The target is a DUF3572 domain-containing protein from Alphaproteobacteria, possibly just one domain of it, and the binder is a nanobody.

Target sequence: MDREKAEITALRALAYLAGNEKNLDRMMRETGIDPRDLATTGDSGEILAGILDFLLGHEDMLIDFCEHEKMDALTPARARRLLPGAPMEDY

Starting nanobody: EVQLVESGGGLVQPGRSLTLSCAASGFTISNRIMGWYRQAPGKQRELVAAIYLGAGAYADSVKGRFTISRDNAKNSIYLQMNSLRPEDTALYYCAARSTGPDYGYYWGQGTQVTVSS

This is the structural model for those sequences.
Amino acid sequence: MDREKAEITALRALAYLAGNEKNLDRMMRETGIDPRDLATTGDSGEILAGILDFLLGHEDMLIDFCEHEKMDALTPARARRLLPGAPMEDY
Amino acid sequence: EVQLVESGGGLVQPGRSLTLSCAASGFTISNRIMGWYRQAPGKQRELVAAIYLGAGAYADSVKGRFTISRDNAKNSIYLQMNSLRPEDTALYYCAARSTGPDYGYYWGQGTQVTVSS
């Protein structure tokens, strides 16, 4: 996985969250990110990282997302490590 | 019927700029991951940029030079290409990715960008 594939994974996560108002509202409240009003802020890499951080912190949504997208359950964590502000260590 | 029509390609000198446009019909772009891909002769098609809502993703080779944007009212996406290099020479395709369990891509026919002195 390279950085561009990691960013695409984060866009897929955003689309998953946007498909359910409860999930999207929870993400917006917890992260402060409003994906419908992003046109004026900086690099999307940090925003995409924040979306993955939210998903990785909510196991029920993470499992459902991976099943919905037919994605390996480790893929979101791998993607997160390639985006800005990733921990230097694993997991 | 789904259609994606690219425009704005051409021959330009290195260091110059171009703006590509992609007009979508038969669906509304607002709920899809939209993207630009390119294919140079003898190479595999590669991602250039993708956008969902206001969030964008970019290939490392184009970061800082290219910007994807969307205009929902015109049902269109754009690619602003600055500081063009000869290695950007390719056929550029607009793509729309379905979300959810029934994945598929819709592709345009492409618009040629040639960067040469």

Every structure and binding outcome here is a prediction about the interface, with no experiment behind it. Numbering runs sequentially along each chain, without an antibody scheme.

The nanobody sits against a helix carrying target L11, R12, L14, A15 and A18, which it covers with I33 from CDR1 and Y52, L53 and A57 from CDR2. The backbones of binder G54, G56 and Y58 hydrogen-bond to target P35, S44 and E7, respectively. Framework L47 meets target I8, and framework K63 forms a salt bridge with target E7. CDR3 reaches across to target H68 and E69.

## Candidate 1: P101L

The CDR3 swap P101L is predicted to be tolerated. The proline rests on target H68, whereas leucine finds no lasting partner, and binder L53 picks up target R36. The H68 contact seems dispensable, but with no overall gain the starting design remains the running best.

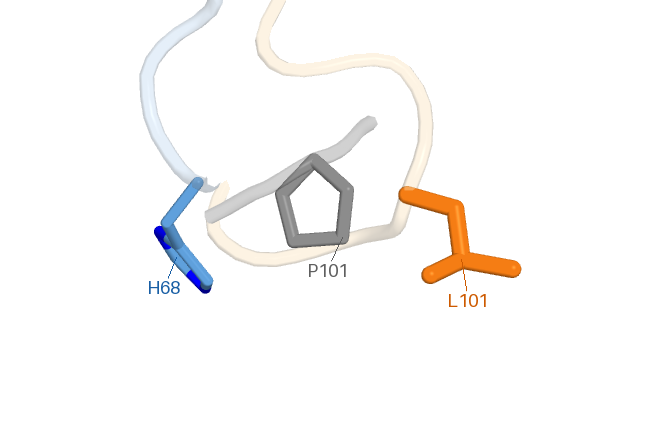
P101L beside target H68, with the old side chain gray, the new one orange and the target blue. Each close-up shows one of several predicted models, with close polar atoms joined by dashes; only those that persist from model to model count as bonds in the text.

## Candidate 2: I33Y

I33Y is expected to give a much weaker binder. Isoleucine lies against target L11 and R12, and with tyrosine the nanobody can no longer be placed reliably. The ring is probably too bulky this close to the helix.

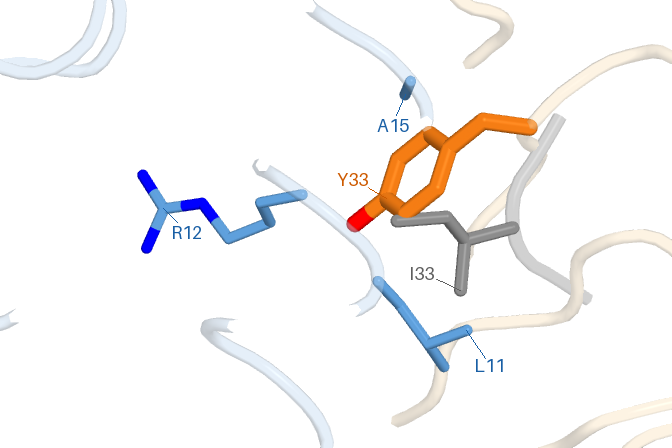
I33Y with target L11, R12 and A15.

## Candidate 3: A55I

A55I, in CDR2, is predicted to be tolerated but brings no advantage. Alanine only grazes a largely hydrophobic patch, while isoleucine settles against target L11, P35 and L48. There appears to be room here, though filling it earns nothing, so alanine stays.

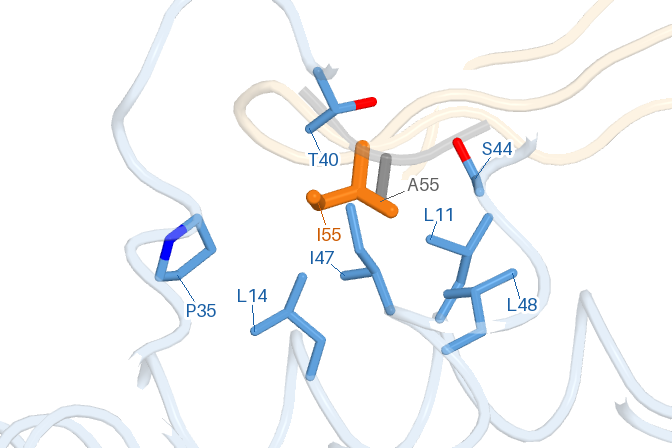
A55I among target L11, L14, P35 and L48.

## Candidate 4: Y52V/T99P

Together, Y52V/T99P are predicted to be advantageous. Valine keeps the tyrosine's contacts with target L14 and A15 and trades A18 for L11, while binder N31 now lies against target A18 and hydrogen-bonds to its backbone. In CDR3, proline gives up the threonine's contact with target A15, and Y103 loosens its hold on target E69.

A compact aliphatic residue may suit this leucine-rich face better, but neither swap is tested alone. Both are carried forward in the new running best.

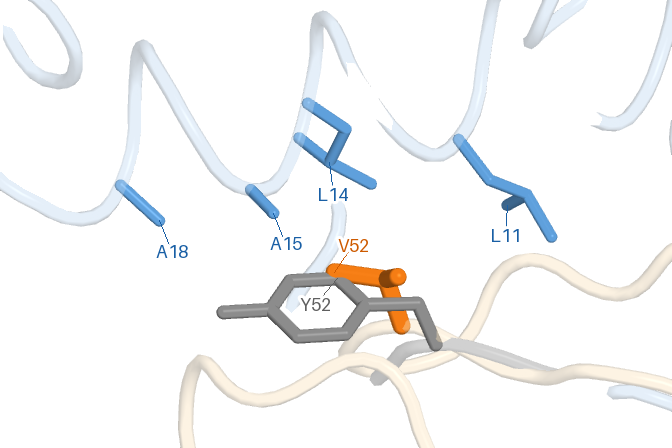
Y52V against target L11, L14, A15 and A18.

## Candidate 5: D102T

D102T is predicted to be severely damaging. The aspartate has no persistent contact with the target, yet replacing it leaves the binding mode uncertain. The contacts do not explain this; perhaps the residue helps shape CDR3.

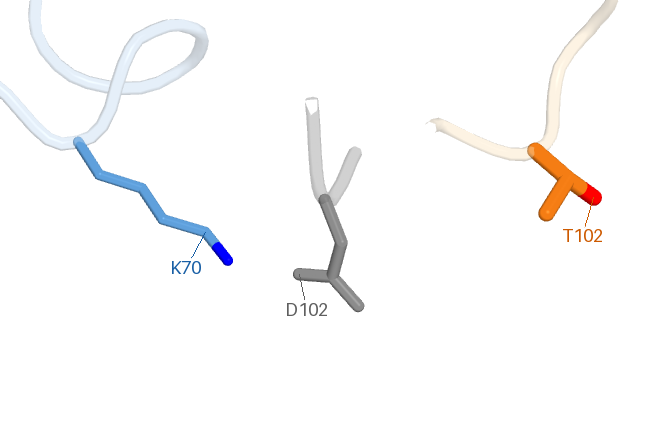
D102T near target K70, with the variant laid onto the earlier design's pose.

## Candidate 6: V52M/Y103D

The pair V52M/Y103D is predicted to be tolerated. Methionine covers the same target residues as valine, L11, L14 and A15, plausibly because it is hydrophobic and flexible. Aspartate drops the tyrosine's glancing contact with target E69, and binder N31 lets go of target A18. These losses carry no evident net cost, and the running best is unchanged.

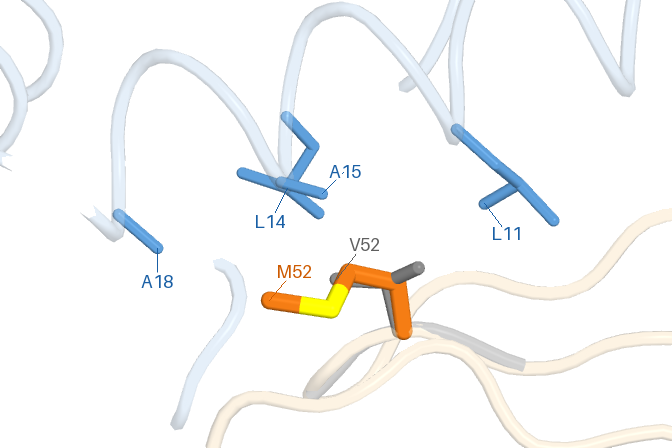
V52M with target L11, L14, A15 and A18.

## Candidate 7: A55L

With A55L, the nanobody is expected to be neither a stronger nor a weaker binder. Leucine reaches target L11, L14, L38, I47 and L48, a patch that alanine only skirts. As with isoleucine, extra hydrophobic contact does not translate into a gain, and the swap is left behind.

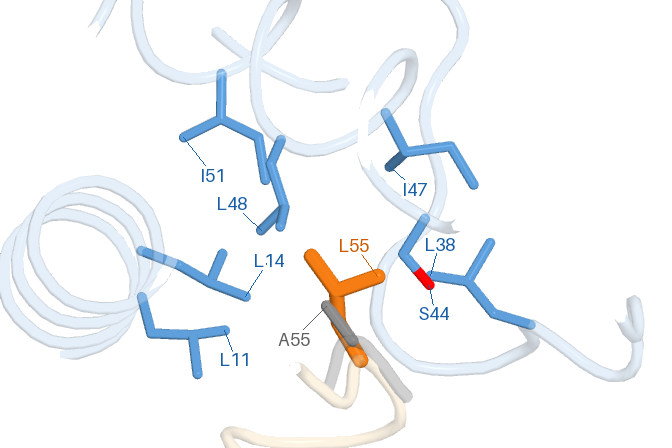
A55L among target L11, L14, L38, I47 and L48.

## Candidate 8: L53V/G56F

L53V/G56F is predicted to be highly damaging. In the running best, L53 leans on target L14, P35 and R36, and the G56 backbone hydrogen-bonds to target S44. The variant has no convincing placement. Valine may fall short, or phenylalanine may disrupt a turn that needs glycine; the two effects cannot be separated.

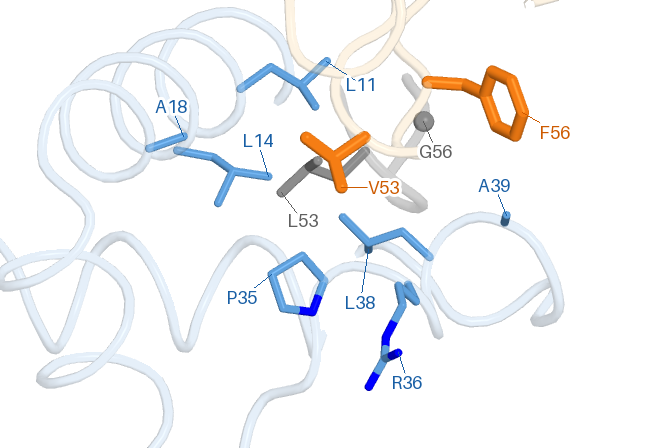
L53V/G56F with target L11, L14, P35 and R36.

## Candidate 9: I33V/A59V

A far weaker binder is expected from I33V/A59V. Binder I33 now contacts target R12 and A15, while A59 just brushes target E4. After the swaps, the complex is poorly defined. Lost packing at 33 and added bulk at 59 are both possible causes.

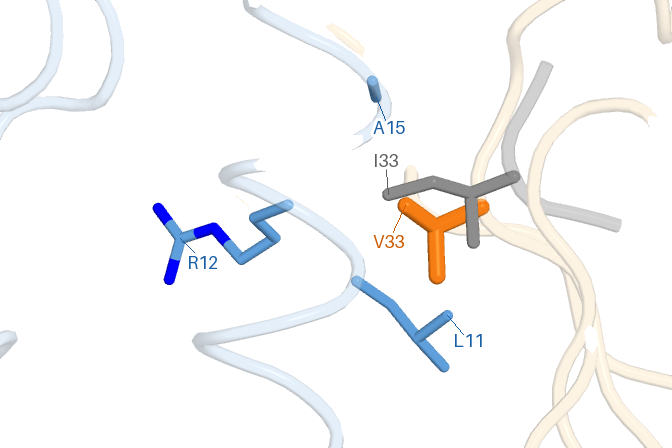
I33V beside target L11, R12 and A15.

## Candidate 10: V52A/A55L

V52A/A55L is predicted to be very damaging, and no dependable arrangement emerges. Since A55L alone is tolerated on this same background, suspicion falls on V52A, by itself or in combination. Alanine is probably too small to cover target L11, L14 and A15 as valine does.

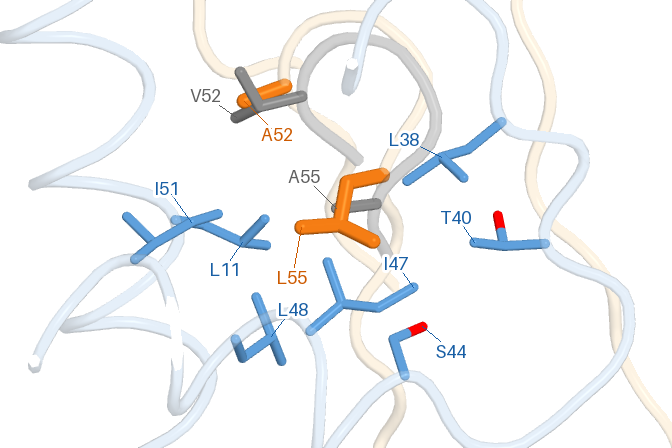
V52A/A55L with target L11, L38, I47 and L48.

## Candidate 11: A57G

A57G is expected to make a much weaker binder. Alanine nestles against target E7 and L11, and without its methyl group the nanobody has no clear seat. Glycine removes packing surface and adds backbone freedom, either of which could unsettle CDR2.

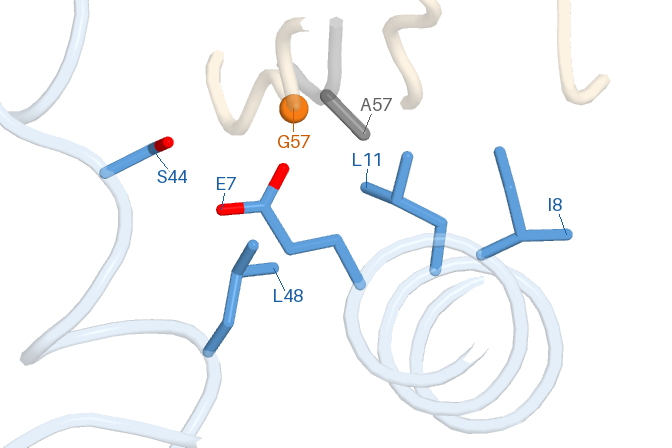
A57G near target E7, I8 and L11.

## Candidate 12: I51F/A57M

The double swap I51F/A57M is predicted to be strongly damaging. Binder I51 touches target T40, and A57 fits against target E7 and L11; with both enlarged, the docking becomes unreliable. Crowding is a reasonable guess, though either swap could be responsible.

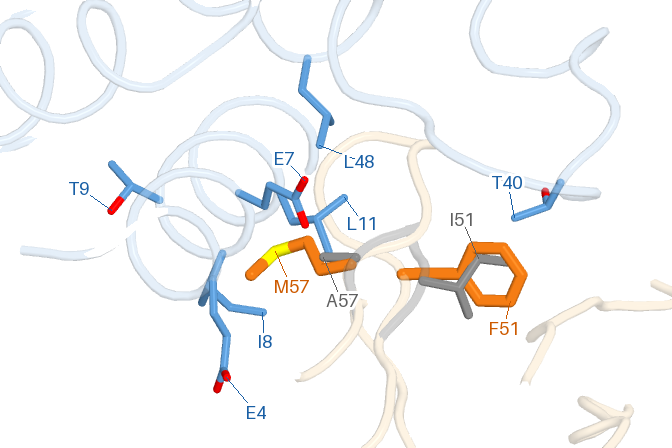
I51F/A57M near target E7, L11 and T40, with the variant laid onto the earlier design's pose.

## Candidate 13: Y58N

Y58N is expected to yield a far weaker binder. In the running best, the tyrosine only skims target E4, E7, T40 and G42, yet asparagine leaves the nanobody's position in doubt. Such light contacts hardly account for the loss, so the ring may also support the binder's own structure.

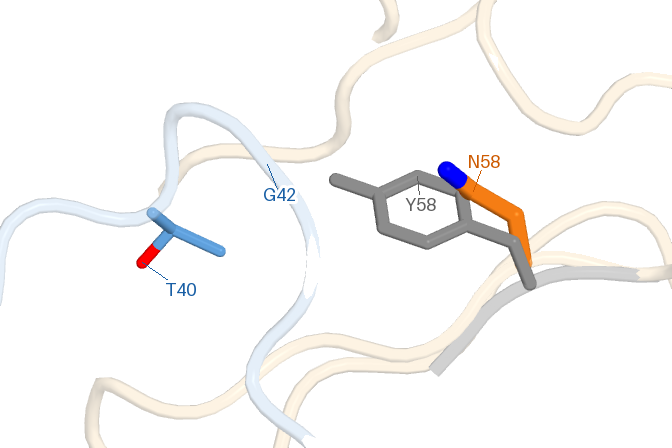
Y58N beside target T40 and G42, with the variant laid onto the earlier design's pose.

## Candidate 14: I33L

I33L is predicted to be advantageous. Leucine lies against target L11 and R12 where isoleucine meets R12 and A15, and binder A57 loses its contact with target L11. The two side chains are the same size, so the benefit probably comes from shape: branching farther from the backbone may better fit target L11 and the aliphatic stem of R12. I33L joins Y52V/T99P in the running best.

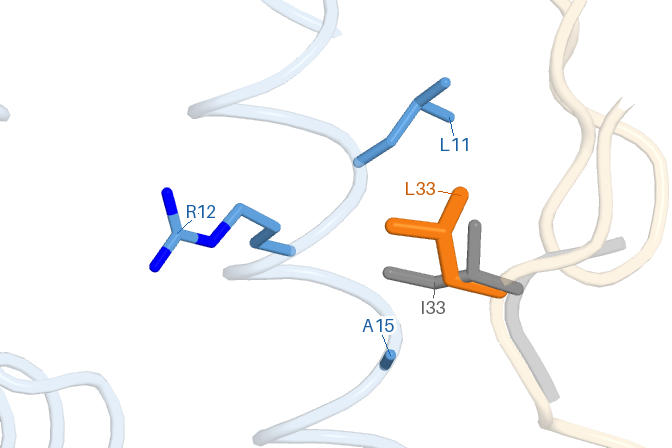
I33L against target L11, R12 and A15.

## Candidate 15: V52F/A55V

V52F/A55V is predicted to be heavily damaging. Phenylalanine keeps target L14 and A15 but trades L11 for A18, much like the original tyrosine. Binder N31 loses target A18 and binder L53 loses target L14. Meanwhile, V55 engages the hydrophobic patch around target L38 and L48, and binder A57 regains target L11.

The ring may displace its neighbours from the helix, although neither swap is isolated. The N31 loss alone is an unlikely explanation, since candidate 6 tolerates it.

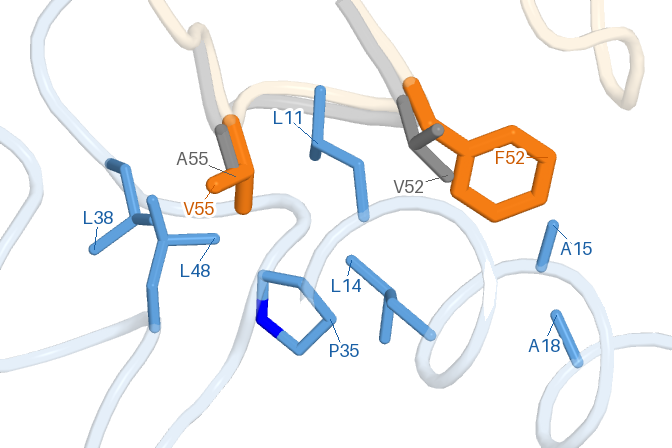
V52F/A55V among target L11, L14, A15, A18 and L48.

## Candidate 16: L33Y/A55Y

L33Y/A55Y is expected to be a much weaker binder. Tyrosines replace the leucine against target L11 and R12 and the alanine bordering the hydrophobic patch, and no trustworthy complex results. Tyrosine at 33 is damaging by itself in candidate 2, so this says little about position 55.

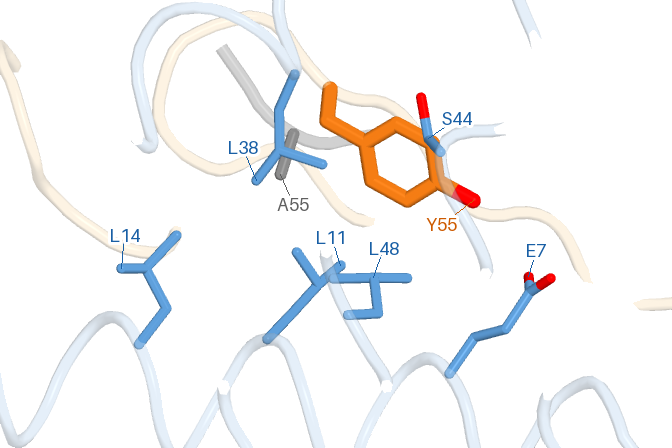
A55Y with target L11, L14, L38 and L48.

## The final design and what the target wants

The best design overall is candidate 14, carrying I33L/Y52V/T99P. Its interface is confidently modelled, and it is expected to be a much stronger binder than the start.

Final sequence: EVQLVESGGGLVQPGRSLTLSCAASGFTISNRLMGWYRQAPGKQRELVAAIVLGAGAYADSVKGRFTISRDNAKNSIYLQMNSLRPEDTALYYCAARSPGPDYGYYWGQGTQVTVSS

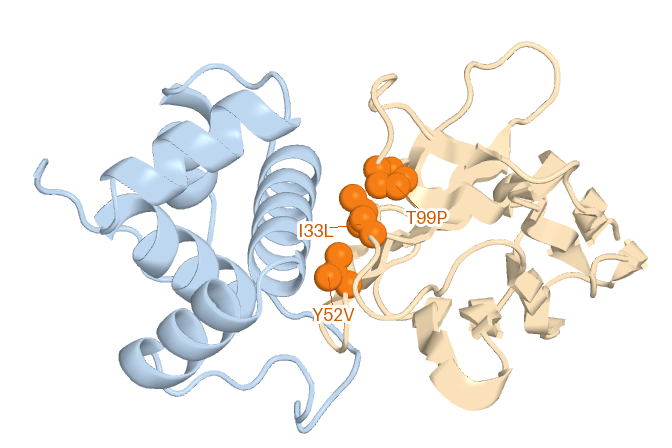
The final complex, with the target pale blue, the binder pale orange and the I33L/Y52V/T99P side chains as orange spheres.

The predictions favor medium-sized aliphatic side chains against the target helix from L11 to A15. At binder position 33, leucine does best and tyrosine is to be avoided. At 52, designs with valine or methionine fare well, while those with alanine or phenylalanine fare badly, always alongside a second swap.

They also favor keeping binder L53 against target L14, P35 and R36, the glycines at 54 and 56 with their backbone hydrogen bonds, and alanine at 57. Binder Y58, which ends up hydrogen-bonded to the backbone of target T41, is worth preserving, as is D102 despite its lack of steady contact. At the rim, binder K63 and R97 form salt bridges with target E7 and E69, though no swap tests them.

Binder position 101 accepts leucine, and 55 accepts leucine or isoleucine, all without predicted benefit. Matching the shape of the helix face appears to matter more than adding hydrophobic bulk beside it.